Designing a nanobody against a bacterial MerR family transcriptional regulator

The target sequence is: MRGKRFLLARIREEEERQLALGELARLAETTEAMVREYCEMGLLGEEVREIGPDIRFDEGALFLVRRIEQLRIEYGVSASGAGLVLDLAARVEELEQEIRSLREALGR

The starting nanobody is: EVQLVESGGGLVQAGESLRLSCAASGSLFGVRSMGWYRQPPGKQREGVAAILSSGVKLYAESVKGRFAISKANAKNTVYLQMNSLRPEDTAVYYCKVTIGVRDYWGQGTQVTVSS

Modelled complex:
């Protein structure tokens, strides 16, 4: 069951659902005002302004908004604080991947 | 310094597909986003699609369901798959890479869609 579910998700990747802002907010169980605030703060990328007001988001944006909401609600951080935590977490993951790659090159 | 090499443009008929590629090289540490912009004849440049370092993908409403952005991390290459092309998609397409607060632009590749 799990493998079949992941396969279907991979098959749909090139035709991935593209969400309007209201749909994103609804699926993330938050408000359009909150998602708009995240966009204005650059948490969903500064490219939002460059693409325009009727921008569409992929499902990756949904996961990101849910993570921001989780950090705000469960840990009491501000929206900007949540952004910083997520940036740092992404950097740690990148460095861990680099470490694994170097270890493989060294035979460890 | 950052260098961007775009390819994949050309002349196609309405309804056909093209795939644009943008290979980035140079000092790529700290890339925040990679994306595609286009300038139709006689109009201002407009954003088409972007992929953020977080993996989030953004699209203009005008290309919804027809275009898909993707990234090959091992090659530092971003792609734009353009399906169901229309004459309105005719433009010079530019790749942009953002590192920190700086934007780097490709030279542009022409896409022409005939009816």
């Amino acid at each position: 069951m799990r493998g079949k579910r992941f396969l279907l998700a991979r098959i749909r990747e090139e035709e991935e659902r593209q969400l309007a802002l209201g749909e994103l907010a609804r699926l993330a169980e938050t408000t359009e005002a909150m998602v708009r605030e995240y966009c204005e703060m650059g948490l969903l990328g500064e490219e939002v302004r460059e693409i325009g007001p009727d921008i569409r988001f992929d499902e990756g944006a949904l996961f990101l908004v849910r993570r921001i909401e989780q950090l705000r609600i469960e840990y009491g951080v501000s929206a900007s604080g949540a952004g910083l935590v997520l940036d740092l977490a992404a950097r740690v993951e990148e460095l861990e991947q680099e470490i694994r790659s170097l270890r493989e090159a060294l035979g460890r | 310094e950052v260098q961007l090499v775009e390819s994949g443009g050309g002349l196609v008929q309405a309804g056909e597909s093209l795939r644009l590629s943008c290979a980035a090289s140079g000092s790529l540490f700290g890339v925040r986003s990679m994306g595609w912009y286009r300038q139709p004849p006689g109009k201002q440049r407009e954003g088409v699609a972007a992929i953020l370092s977080s993996g989030v993908k953004l699209y203009a409403e005008s290309v919804k369901g027809r275009f898909a952005i993707s990234k090959a991390n091992a090659k530092n290459t971003v792609y734009l798959q353009m399906n169901s092309l229309r004459p309105e998609d005719t433009a010079v397409y530019y790749c942009k890479v953002t590192i920190g607060v700086r934007d780097y632009w490709g030279q542009g590749t022409q896409v022409t869609v005939s009816s």

The site combines an acidic helical stretch, target E46, E47 and E50, with a strand at target I55 to F57 and a nonpolar patch at target G60, A61 and L64. The nanobody's CDR2 runs alongside the strand. Numbering is sequential along each chain and follows no antibody scheme.

All structures and binding effects here are computed, not measured. Each mutant is made from the template, meaning the best design so far.

Is predicted binding improved by K57V? It appears not; it worsens greatly. In CDR2, binder K57 rests against target D58 and forms backbone hydrogen bonds with it. The mutant cannot be placed reliably, but a long, positive side chain plausibly suits this acidic neighbor better than valine.

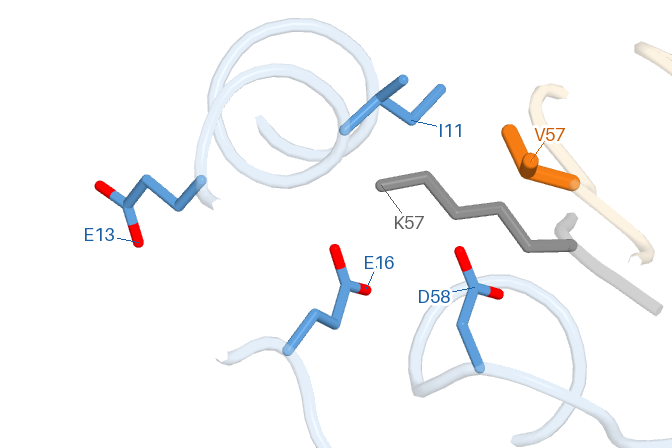
K57V is shown near target I11, E13, E16 and D58, with the old side chain gray, the new one orange and target residues blue. The close-ups each come from a single predicted structure, whose polar contacts are dashed; the description keeps to bonds found in a majority of the models.

True or false: L58G is expected to favor binding. False; it strongly disfavors it. Binder L58 in CDR2 nestles among target E47, V48, I55 and F57. Glycine has no side chain to fill that space, which may explain why no dependable complex emerges.

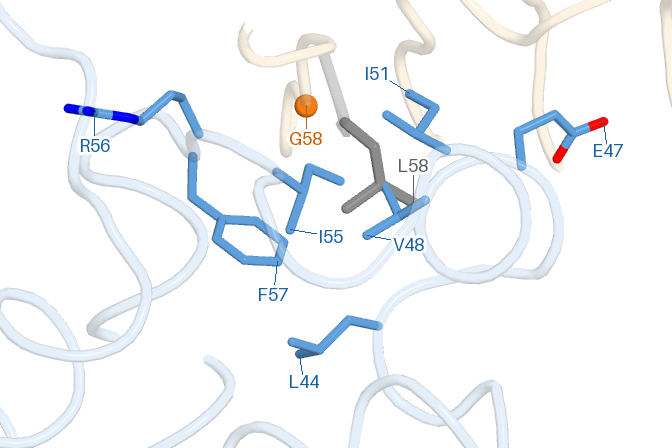
L58G is shown among target L44, E47, V48, I51, I55, R56 and F57.

Is the S54N mutant a stronger predicted binder than the template? Yes, stronger, and it becomes the template. Binder S54 in CDR2 has no lasting contact, whereas the longer asparagine grazes target L64. In CDR1, F29 also gains packing against target L95, and G30 a backbone hydrogen bond to target E94, so the benefit may be indirect.

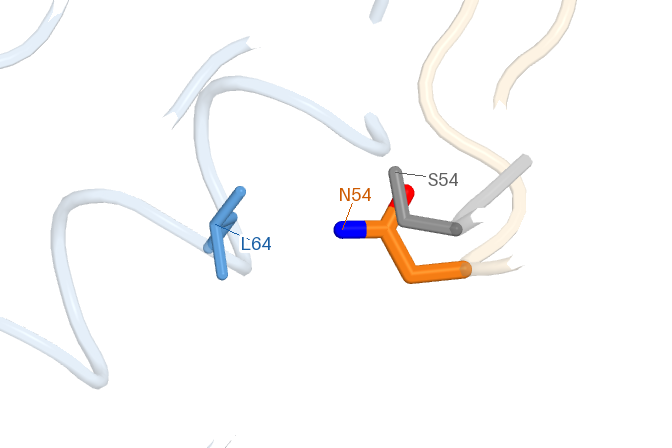
S54N is shown beside target L64.

Is S33I with L58F a predicted upgrade? No, a large downgrade. In the template, CDR1 residue S33 hydrogen-bonds to target E47, which binder L58 also touches. Isoleucine cannot make that bond and phenylalanine may crowd the site, but the mutant's placement is uncertain and neither can be blamed alone.

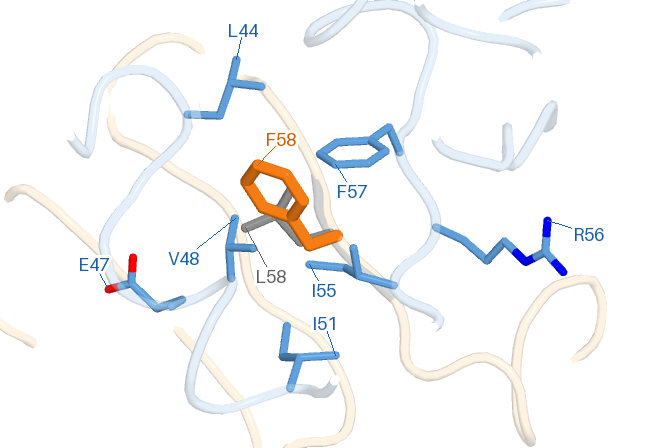
L58F, laid onto the template's pose, is shown with target E47, V48, I55 and F57.

Would dropping V56Y with L58W mean missing a better binder? No; predicted binding declines sharply. Binder V56 in CDR2 covers target G60, A61 and L64, near where binder L58 sits. Two large rings may not fit these surfaces, though there is no trustworthy pose to confirm it.

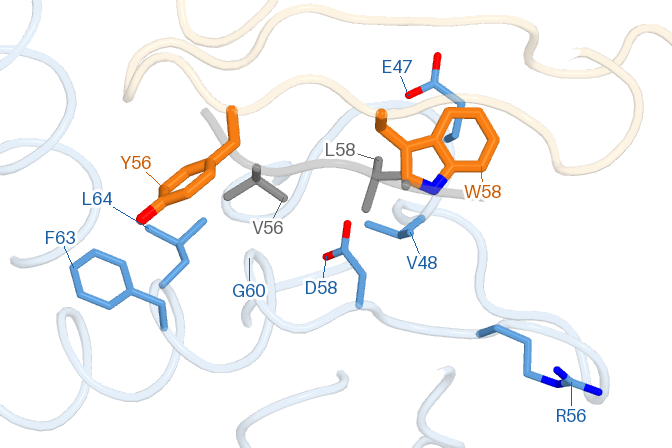
L58W and V56Y are shown with target E47, V48, R56, D58, G60, F63 and L64.

Does Y59F improve modelled binding? It appears so, and it is carried forward. Either ring at this CDR2 position lies against target Q18 while the backbone pairs with target R56. Binder L52 gains contact with target E47, and binder E61 with target R56, while the recent CDR1 contacts with target E94 and L95 disappear. These shifts do not clearly explain the gain.

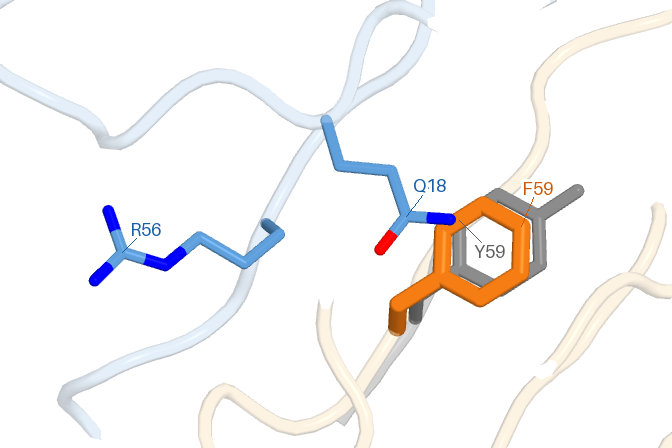
Y59F is shown with target Q18 and R56.

True or false: L28I with T98R is predicted to favor binding. True, and both join the template. In CDR3, T98 only brushes target E47, whereas R98 forms salt bridges with target E46, E47 and E50. CDR1 position 28 has no stable contact before or after. Charge pairing is the likely explanation, although the substitutions are not tested separately.

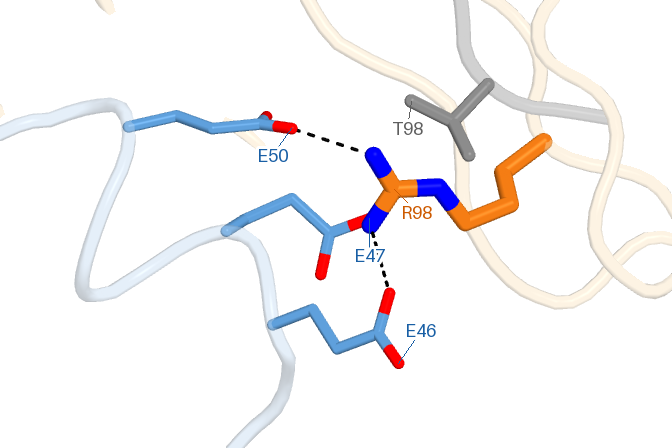
T98R is shown with target E46, E47 and E50.

Is the F29S mutant computed to bind more strongly? No, about equally, so the template stays. Binder F29 in CDR1 now leans on target E98, and serine gives up that contact. Binder V56 also trades target L64 for G60. The ring's contact outside the main site seems dispensable.

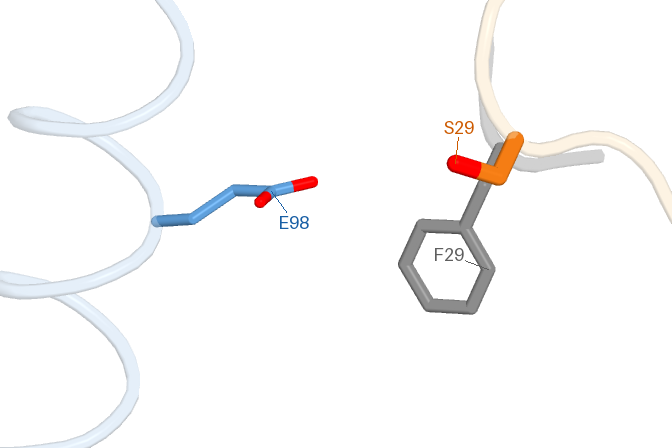
F29S is shown near target E98.

Is the combination of R32T, S33R and V56I an upgrade? No, a steep predicted downgrade. Binder position 32 in CDR1 loses a faint contact with target E46, binder R33 forms a salt bridge with target E47, and binder I56 adds target G60 to its contacts. However, binder L58 loses target V48. Added bulk may disturb the central packing, and a new salt bridge does not guarantee a gain.

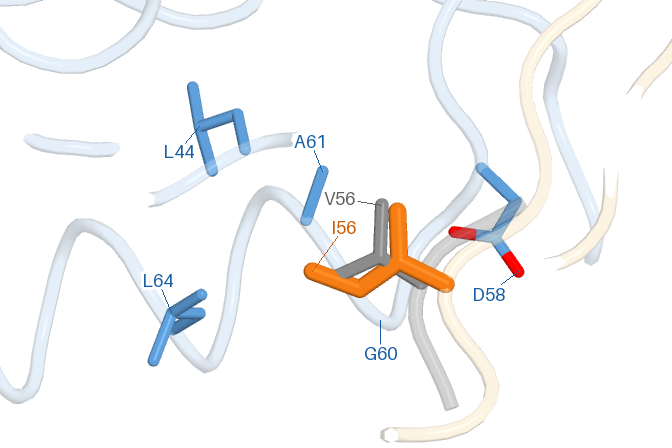
V56I is shown with target L44, D58, G60, A61 and L64.

Would passing over K57Y mean missing a better binder? No; modelled binding falls a long way. Tyrosine preserves the contacts with target D58 but loses the salt bridge that lysine makes with target E16 in this template. Despite some new packing elsewhere, binder V56 also loses target L64, and binder F67 its hydrogen bond to target Q18. As with valine, the missing positive charge may matter.

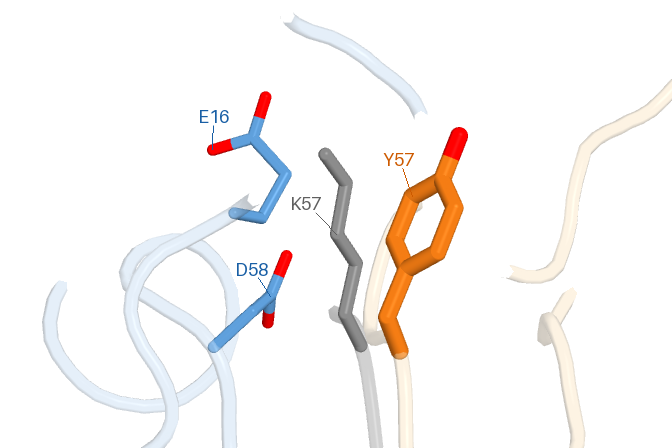
K57Y is shown with target E16 and D58.

Is the binder improved by R32H with V56Y? It appears not; predicted binding is far worse. Histidine loses the light touch on target E46. Binder Y56 covers the nonpolar patch and hydrogen-bonds to the backbone of target L44, but framework Y37 stops packing against target E50. The larger ring may shift the nanobody, though its effect is not isolated.

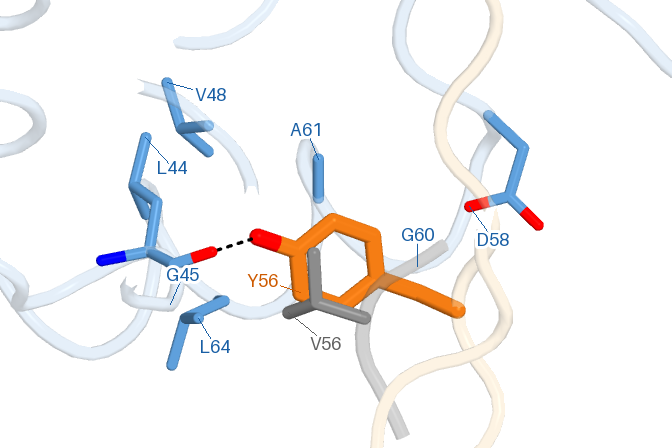
V56Y is shown with target L44, G60, A61 and L64.

True or false: V31L, N54T and F59Y together are expected to favor binding. False; they disfavor it. Binder position 31 in CDR1 loses its slight contact with target E94, and binder position 54 those with target L43 and L64. Binder Y59 keeps the contacts of phenylalanine, but binder F67 loses its bond to target Q18. Replacing two earlier beneficial residues probably contributes.

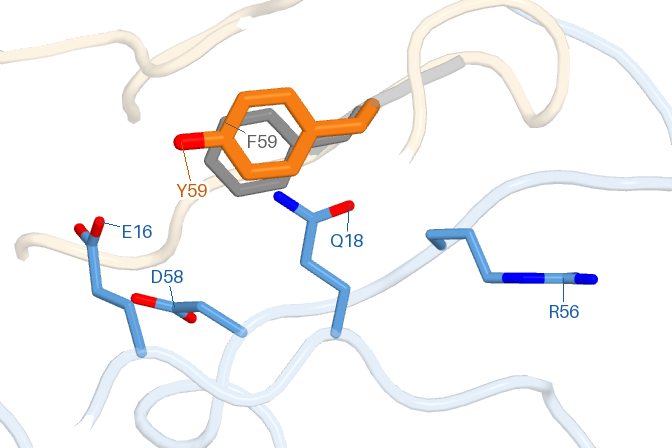
F59Y is shown with target E16, Q18, R56 and D58.

Is combining A50T, V56A and K96D a predicted upgrade? No, a severe downgrade, with no reliable bound arrangement. In the template, CDR2 residue A50 sits against target E47, and CDR3 residue K96 forms a salt bridge with target E50. Aspartate could repel that glutamate, threonine could crowd target E47, and alanine would cover less of target A61 and L64. Any of these might contribute.

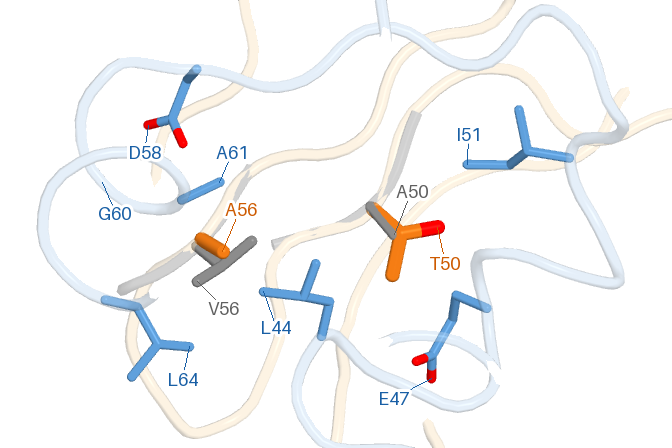
V56A and A50T, laid onto the template's pose, are shown with target E47, G60, A61 and L64.

Would skipping S33A mean missing a better binder? No; predicted binding is about the same, and the template stays. Alanine replaces the hydrogen bond to target E47 with packing, while binder L58 gains target I51. The serine hydroxyl therefore seems unnecessary.

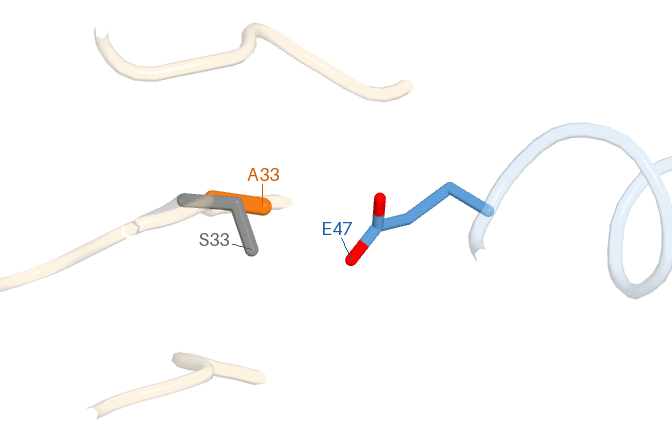
S33A is shown beside target E47.

Is modelled binding improved by F29S, S33A and L52V together? It appears so, and all three are kept. Binder S29 again gives up target E98, and binder A33 rests on target E47. In CDR2, V52 meets target G45 where leucine met target L44 and E47, and binder N54 gains a hydrogen bond to the backbone of target L43. Since F29S and S33A each change little alone, the smaller valine may help the loop settle, by itself or in concert with them.

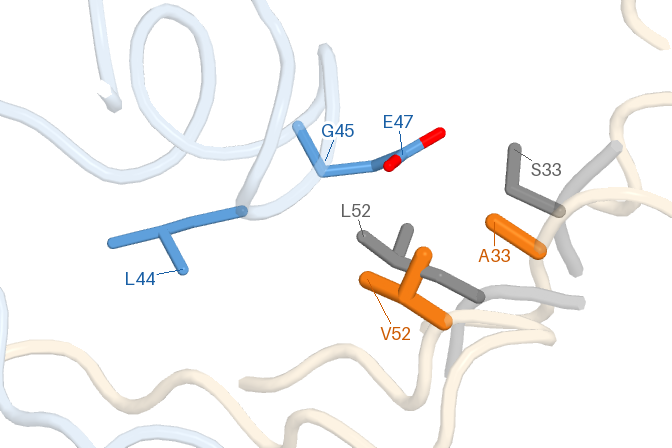
L52V and S33A are shown with target L44, G45 and E47.

True or false: K57E with K96P is predicted to favor binding. False; it heavily disfavors it, leaving the pose unresolved. Glutamate would put negative charge beside target D58, while proline removes the salt bridge to target E50 and may distort CDR3. Both take positive charge away from an acidic surface.

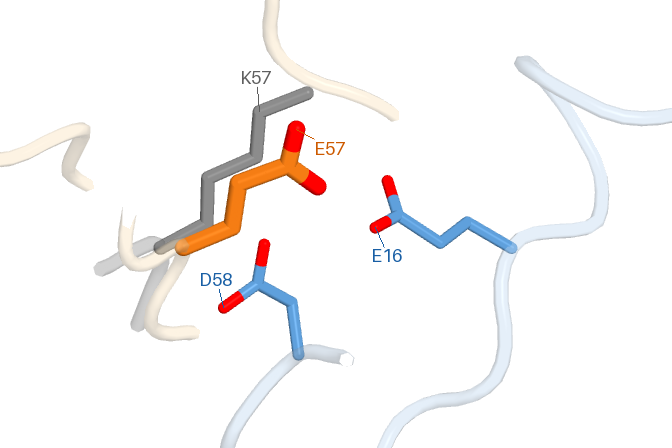
K57E, laid onto the template's pose, is shown with target E16 and D58.

Is the mutant with G55K, L58P and R98N a stronger predicted binder? No, much weaker, and it has no convincing placement. Binder G55 in CDR2 skims target D58 and G60, where lysine may lack room. Proline would sacrifice leucine's packing and could disrupt the strand, while asparagine cannot keep arginine's salt bridges. Their separate costs are unknown.

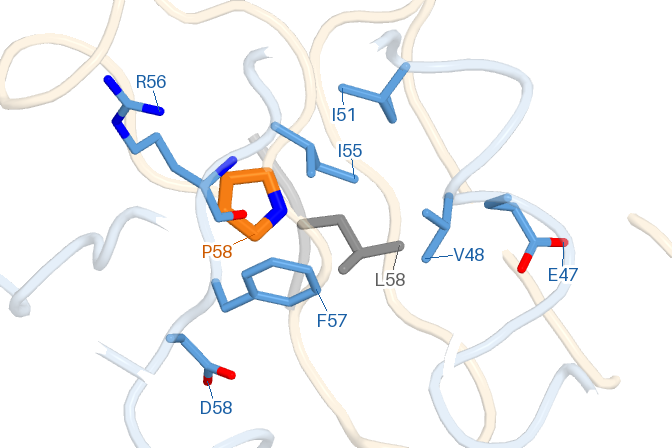
L58P, laid onto the template's pose, is shown with target E47, V48, I55 and F57.

The best design carries L28I, F29S, S33A, L52V, S54N, Y59F and T98R, and is predicted to bind far better than the start.

Its sequence is: EVQLVESGGGLVQAGESLRLSCAASGSISGVRAMGWYRQPPGKQREGVAAIVSNGVKLFAESVKGRFAISKANAKNTVYLQMNSLRPEDTAVYYCKVRIGVRDYWGQGTQVTVSS

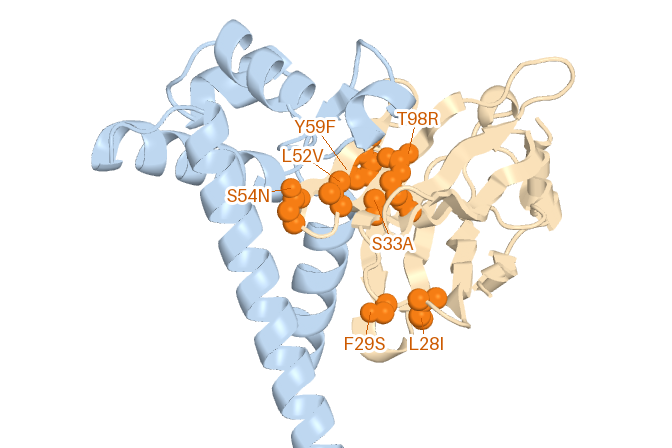
The final complex is shown with the target pale blue, the binder pale orange and the side chains that differ from the start as orange spheres.

What does this target want from a binder? The predictions favor a CDR2 backbone paired with target R56 and D58, carrying lysine at binder position 57, leucine at 58 and phenylalanine at 59. They favor compact side chains at binder positions 33, 50, 52 and 56, and asparagine at 54. Around target E46, E47 and E50, they favor the positive charges of binder K96 and R98, with binder Y37 supplying a hydrogen bond.

The predictions disfavor replacing binder K57 or stripping the side chain from binder L58. Mutants that add bulk at binder positions 33, 56 or 58, shrink 56, or remove the positive charge at 96 or 98 also fare badly, although that evidence comes only from combined substitutions.